Design review of a minibinder against a DUF551 domain-containing protein

The target was a DUF551 domain-containing protein from Eubacteriales.

Target sequence: MDRLTIPDEHIEGGIRRTVIDARAVRKEAMTIYWALKKYEDTGLTPEEIMDGELLTGWIPVSERLPDESDYYCVTIENTETGDRIEQTIWFAHKDDYYTEESEWRELADYEKVIAWRKHAPYSLED

Starting binder sequence: SKEELKQKLVEKLKEELIEKIMKEADELLAKAKTGEEIFAARYYLIMAIMPELKKIAEKYPVLELKDLSQISDGVSKALRAKVEAKEAQ

Predicted complex (target, then binder):
Amino acid sequence: MDRLTIPDEHIEGGIRRTVIDARAVRKEAMTIYWALKKYEDTGLTPEEIMDGELLTGWIPVSERLPDESDYYCVTIENTETGDRIEQTIWFAHKDDYYTEESEWRELADYEKVIAWRKHAPYSLED
Amino acid sequence: SKEELKQKLVEKLKEELIEKIMKEADELLAKAKTGEEIFAARYYLIMAIMPELKKIAEKYPVLELKDLSQISDGVSKALRAKVEAKEAQ
Repeated sequence: MDRLTIPDEHIEGGIRRTVIDARAVRKEAMTIYWALKKYEDTGLTPEEIMDGELLTGWIPVSERLPDESDYYCVTIENTETGDRIEQTIWFAHKDDYYTEESEWRELADYEKVIAWRKHAPYSLED
Repeated sequence: SKEELKQKLVEKLKEELIEKIMKEADELLAKAKTGEEIFAARYYLIMAIMPELKKIAEKYPVLELKDLSQISDGVSKALRAKVEAKEAQ
């Protein structure tokens, strides 16, 4: 979908906004309404939509780790063979588990998590 | 030594928590018939570890963060094995 709004102008000391012409808004009213409705129907905030998981899928652990203890879909690499599998495993946030660092749980000694994404509510089969 | 006594305490606490969590796991997994019910039990049980760790941390200030990690990781591994056994049925 093409951009419907005029981007903010970044200037020294802040942002300068373009003055909106009411006639231009009225002309595009149905297009604006349906575009906004699509975003609202996701039930997500703009921040959640900009989350790399929703935009790019998998998040590398080298980029960032989850903020909360929960189950996540992960890509696990076998450190001995290089083979990769997908599983749902628990992330133990350090504040909840009294650890020096946050840790992935339910791993064998030869397994490491390389990427993760939020667990889908209906991802369980059968 | 003092370190040896602490490690015996860590092992004892881990075994006690495993036993407590596995008892509850037996009850919940016996009722679970679908993959959704098994996942719900798994979720509840792993969440139950956190308040028990809090109690241990408060009762035994001698335990370092690595000791608490050893306990919680041991319980998590035992839970995984129990759930995998249920899923194989």

Every structure and every verdict on binding here came from a prediction of the interface, not from measurement.

Trial 1 took the starting binder as the template and put leucine in place of Lys54 and glutamine in place of Leu65. Both old residues lay against the target's Tyr98, and Leu65 also met its Thr99 and Glu100. With these substitutions installed, the binder was predicted to be inferior, and neither was kept. No reliable pose emerged, and the two effects could not be separated.

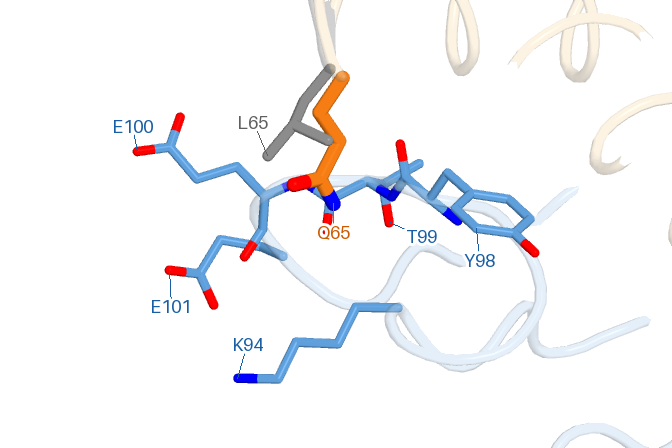
Glutamine (orange) in place of Leu65 (gray), laid onto the template's pose, with target residues including Tyr98, Thr99 and Glu100 in blue. Here and below, any dashes link polar atoms that lie close in one sampled model; some don't hold up in repeat predictions, and the text doesn't count them.

Trial 2 put phenylalanine in place of Ile46, a second-helix residue that touched the target's Tyr71, Trp90 and Glu106 and made a backbone hydrogen bond to its Tyr97. The substitution was computed to be favorable for binding, and this variant became the template. The ring kept those contacts and added the target's Arg105, suggesting that the site rewarded a longer reach than isoleucine offered.

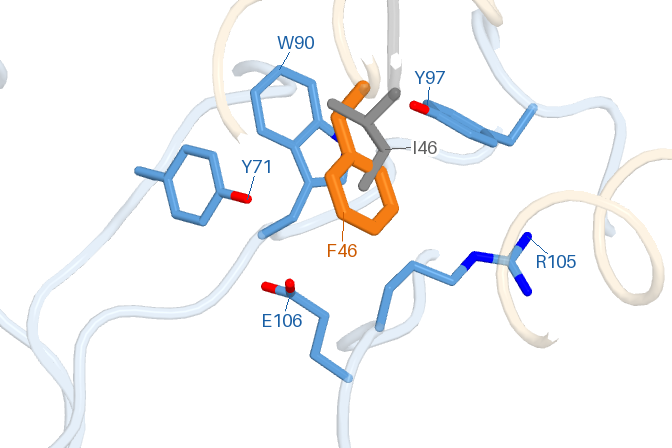
Phenylalanine in place of Ile46, with the target's Tyr71, Trp90, Tyr97, Arg105 and Glu106.

Trial 3 put isoleucine in place of Phe46 and glycine in place of Ile49. Phe46 sat by the target's Tyr71 and Trp90, and Ile49 rested on its Tyr97. Following these substitutions, the target was expected to be bound far worse than by the template, which stayed. The complex could not be modelled with confidence. Besides reversing the previous gain, the pair may have loosened the helix through glycine's flexibility.

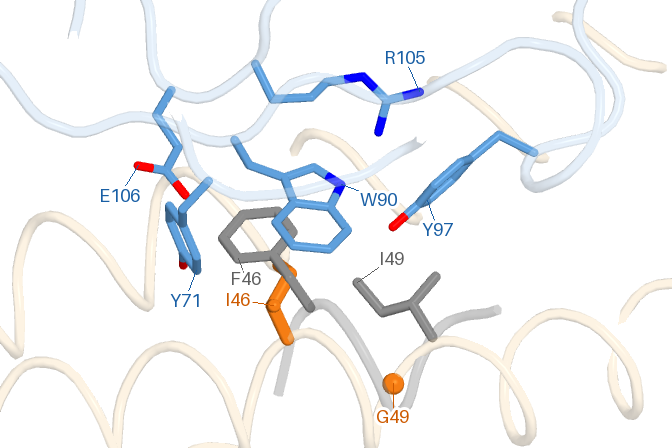
Isoleucine in place of Phe46 and glycine in place of Ile49, with the target's Tyr71, Trp90 and Tyr97.

Trial 4 put phenylalanine in place of Tyr43 and isoleucine in place of Phe46. Both old rings touched the target's Tyr71, and Tyr43 hydrogen-bonded to its Asp70. The variant lost much of its predicted affinity and was dropped. It gave no dependable pose, and because isoleucine at 46 was already the poorer choice, the cost of removing the tyrosine hydroxyl remained unknown.

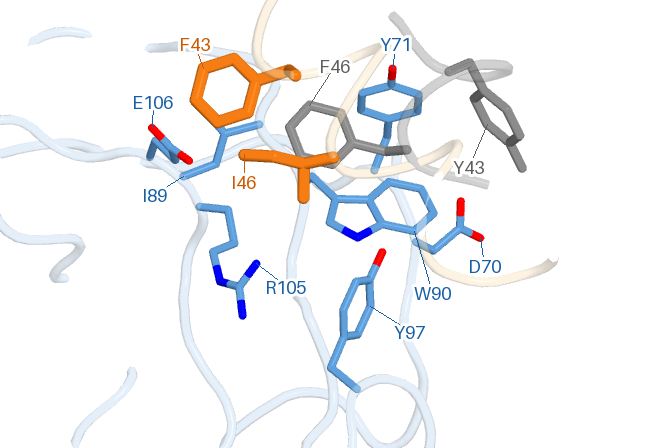
Phenylalanine in place of Tyr43 and isoleucine in place of Phe46, with the target's Asp70, Tyr71 and Trp90.

Trial 5 put glycine in place of Ser69, a third-helix residue that only grazed the target's Tyr98 and Thr99. With glycine installed, the binder was modelled as inferior, and serine stayed. The pose was uncertain. Such light contacts did little to explain the loss, though a less stable helix was a plausible cause.

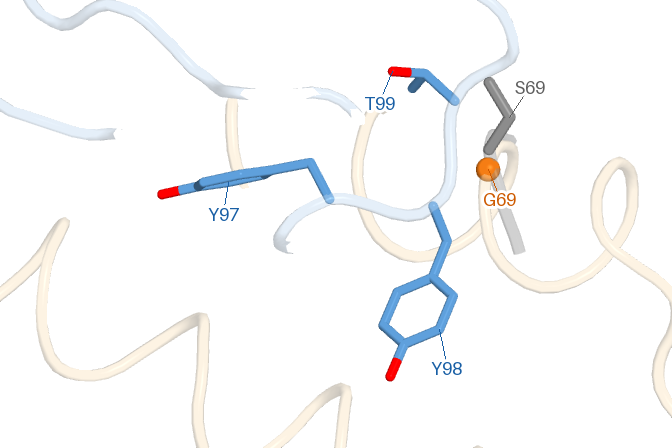
Glycine in place of Ser69, with the target's Tyr97, Tyr98 and Thr99.

Trial 6 put glutamine in place of Phe46, whose ring lay among the target's Tyr71, Trp90, Arg105 and Glu106. The substitution was predicted to be favorable for binding and entered the template. Glutamine still touched both aromatic residues and now hydrogen-bonded to Glu106. A slender side chain with a polar tip probably suited this partly aromatic, partly charged site better than either hydrophobic residue had.

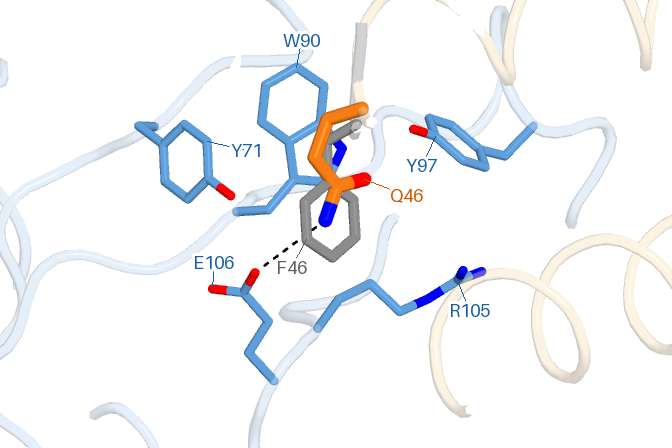
Glutamine in place of Phe46, with the target's Tyr71, Trp90, Arg105 and Glu106.

Trial 7 put tyrosine in place of Met50, which reached from the second helix to the target's Trp90, Asp96 and Tyr97. Following the substitution, the target was computed to be bound far worse than by the template, which was retained. No trustworthy pose was available to show why. A rigid ring may have been harder to accommodate than flexible methionine in this version of the binder.

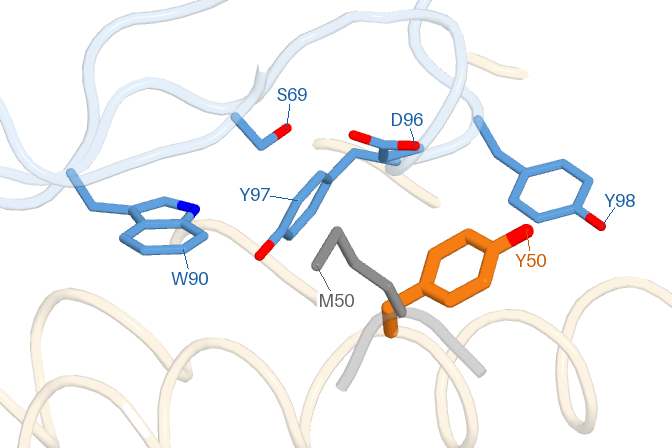
Tyrosine in place of Met50, with the target's Trp90, Asp96 and Tyr97.

Trial 8 combined tyrosine in place of Met50 with leucine in place of Glu84. Met50 touched the target's Trp90, Asp96 and Tyr97, while Glu84, on the third helix, had no steady partner on the target. The variant gained greatly in predicted affinity and became the template. Tyr50 hydrogen-bonded to the target's Trp90 and lay against its Tyr97, and the binder's Gln46 moved its hydrogen bond from the target's Glu106 to Tyr71.

Leu84 was the only difference from trial 7, so it made the difference when Tyr50 was present, although it was never tried alone. It merely brushed the target's Gln87, too little to explain the reversal. Removing a negative charge may have helped against this acidic surface.

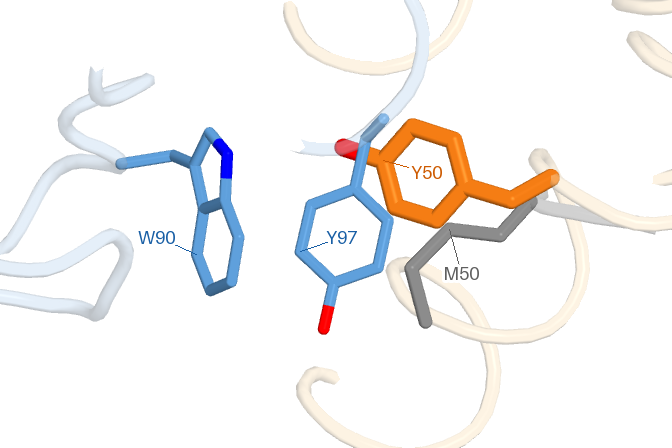
Tyrosine in place of Met50, with the old binder laid onto the new pose beside the target's Trp90 and Tyr97.

Trial 9 put methionine in place of Arg42. This second-helix arginine lay against the target's Tyr71, hydrogen-bonded to it and to the Thr88 backbone, and formed a salt bridge with the target's Glu106. With methionine installed, the binder was expected to be far inferior, and arginine stayed. Methionine preserved only the packing against Tyr71, implying that the charged, hydrogen-bonding tip supplied much of arginine's value.

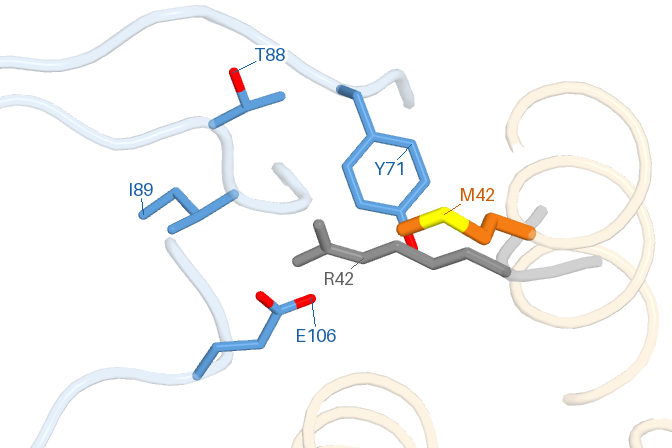
Methionine in place of Arg42, with the target's Tyr71, Thr88, Ile89 and Glu106.

Trial 10 put alanine in place of Arg42 and leucine in place of Tyr50. The arginine linked the target's Tyr71, Thr88 and Glu106, and the tyrosine engaged its Trp90 and Tyr97. The pair was modelled as highly unfavorable for binding and was set aside. No reliable pose resulted. Neither new side chain could form hydrogen bonds, a likely handicap, but the share of each was unresolved.

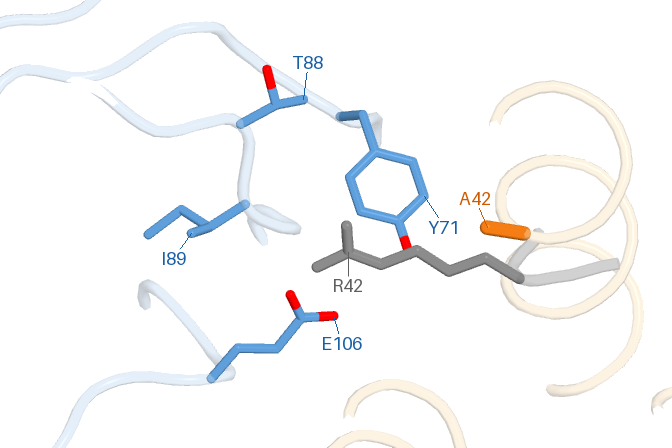
Alanine in place of Arg42, with the target's Tyr71, Thr88, Ile89 and Glu106.

Trial 11 put asparagine in place of Ser76, which sat on the third helix against the target's Glu106. Following this substitution, the target was predicted to be bound far worse than by the template, so serine remained. The binder could not be placed with confidence. There may have been too little room for the larger amide.

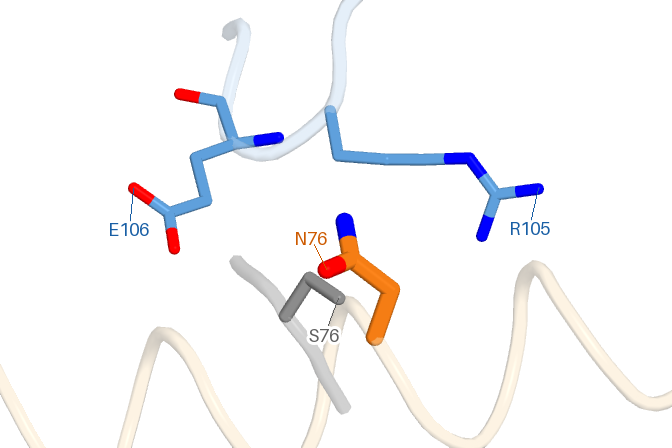
Asparagine in place of Ser76, with the target's Arg105 and Glu106.

Trial 12 put arginine in place of Tyr50, which hydrogen-bonded to the target's Trp90 and rested on its Tyr97. The arginine variant lost computed affinity and was not kept. It still touched Tyr97, but bonded to the backbone of the target's Asp96 instead of Trp90. With Leu84 in the binder, the ring and its bond to Trp90 appeared to be worth more than this alternative.

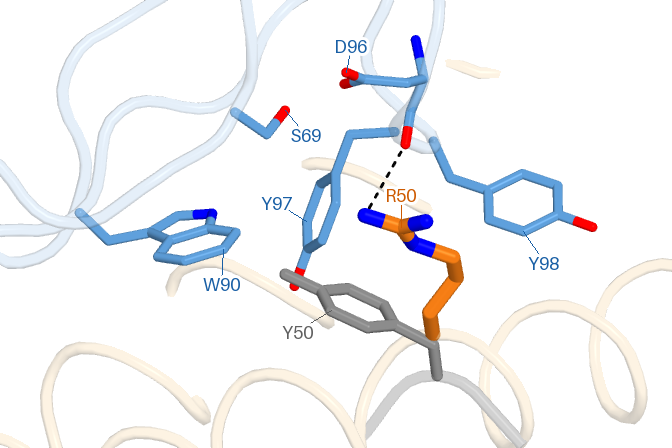
Arginine in place of Tyr50, with the target's Trp90, Asp96 and Tyr97.

Trial 13 put isoleucine in place of Gln46 and alanine in place of Gly74. Gln46 touched the target's Tyr71 and Trp90 and hydrogen-bonded to the former, while Gly74 made no lasting target contact. With both installed, the binder was predicted to be far inferior, and the template stood. Isoleucine kept the packing without the hydrogen bond, and Ala74 found no steady partner. The lost bond was a likely cause, consistent with the earlier trials at 46, but an effect of alanine could not be excluded.

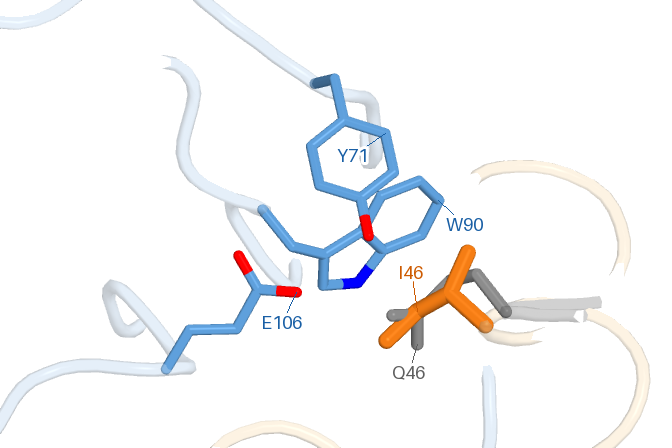
Isoleucine in place of Gln46, with the target's Tyr71, Trp90 and Glu106.

Trial 14 put valine in place of Tyr43, which leaned on the target's Tyr71, and histidine in place of Leu84, which grazed its Gln87. Together they were computed to be strongly unfavorable for binding and were discarded. Val43 touched the target's Tyr71 and Trp90, while His84 had no steady contact. The binder's Arg42 and Tyr50 lost their hydrogen bonds to the target's Thr88 backbone and Trp90, respectively. Either substitution might have unsettled those interactions.

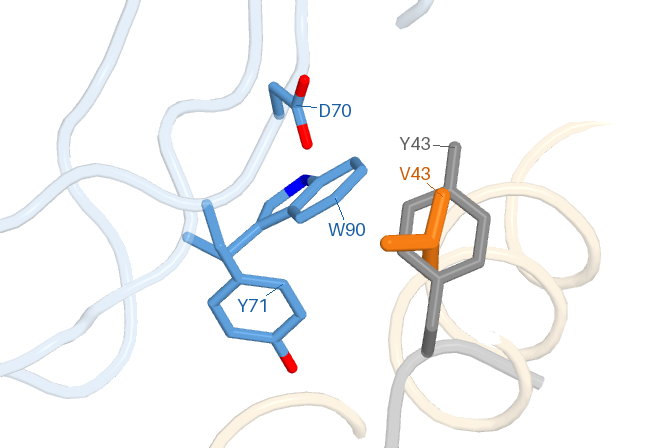
Valine in place of Tyr43, with the target's Asp70, Tyr71 and Trp90.

Trial 15 put glutamine in place of Phe39, a second-helix residue lying against the target's Tyr71 and His119. Following the substitution, the target was expected to be bound far worse than by the template, which was left unchanged. Glutamine touched only His119. The binder's Arg42 also lost its bonds to the target's Thr88 and Glu106, and the binder's Tyr43 slipped off Tyr71, so the ring probably helped to seat its neighbors.

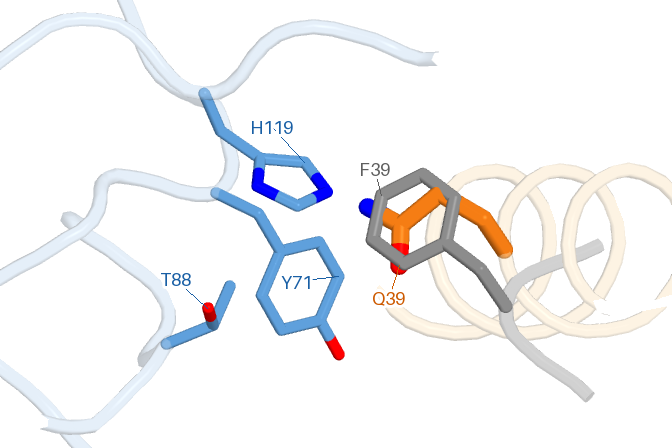
Glutamine in place of Phe39, with the target's Tyr71, Thr88 and His119.

Trial 16 put valine in place of Lys77, which reached from the third helix to touch the target's Glu106 and hydrogen-bond to its Leu107 backbone. The valine variant lost a great deal of predicted affinity and was rejected. No dependable pose was obtained. A short, nonpolar side chain presumably could neither make that bond nor complement the nearby negative charge.

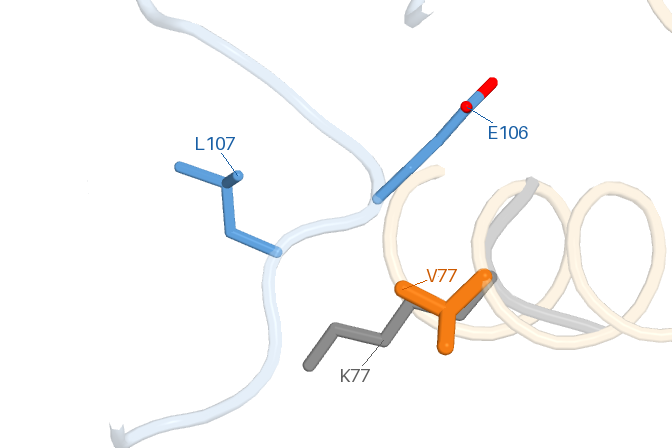
Valine in place of Lys77, laid onto the template's pose, with the target's Glu106 and Leu107.

The best design overall came from trial 8. It carried glutamine in place of Ile46, tyrosine in place of Met50 and leucine in place of Glu84, and was predicted to bind far better than the start, with a confidently modelled interface.

Final binder sequence: SKEELKQKLVEKLKEELIEKIMKEADELLAKAKTGEEIFAARYYLQMAIYPELKKIAEKYPVLELKDLSQISDGVSKALRAKVLAKEAQ

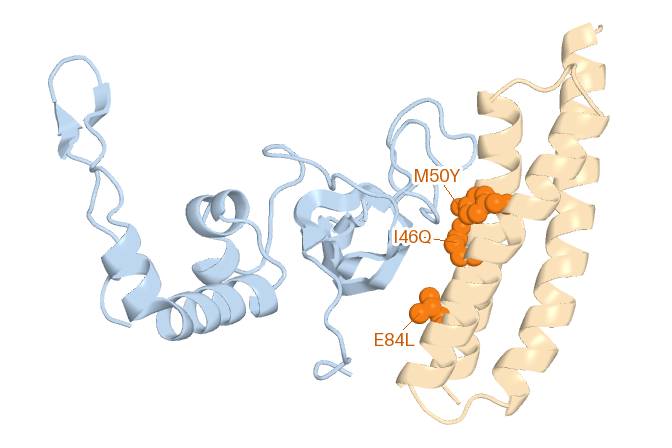
The whole final complex, with the target in pale blue, the binder in pale orange and the side chains that differ from the start as orange spheres.

The predictions favored a second helix that combined packing with hydrogen bonds around the target's Tyr71, Trp90 and Tyr97. On the binder, that meant an aromatic ring at 39, arginine at 42, and glutamine ahead of phenylalanine and then isoleucine at 46. Tyrosine at 43 seemed worth keeping, though it was only changed in pairs. Tyrosine at 50 was favored alongside leucine at 84 and strongly disfavored with glutamate there, so those two belonged together.

On the binder's third helix, the predictions favored small serines at 69 and 76 and a long, positive lysine at 77. Its Arg80, never varied, engaged the target's Gln87, Glu106 and Glu111, while its Leu53, Leu65 and Leu68 covered the target's Tyr98. The predictions argued against removing the positive side chains at binder positions 42 and 77, trading the ring at 39 for an amide, enlarging 76, or putting glycine into the contacting helices.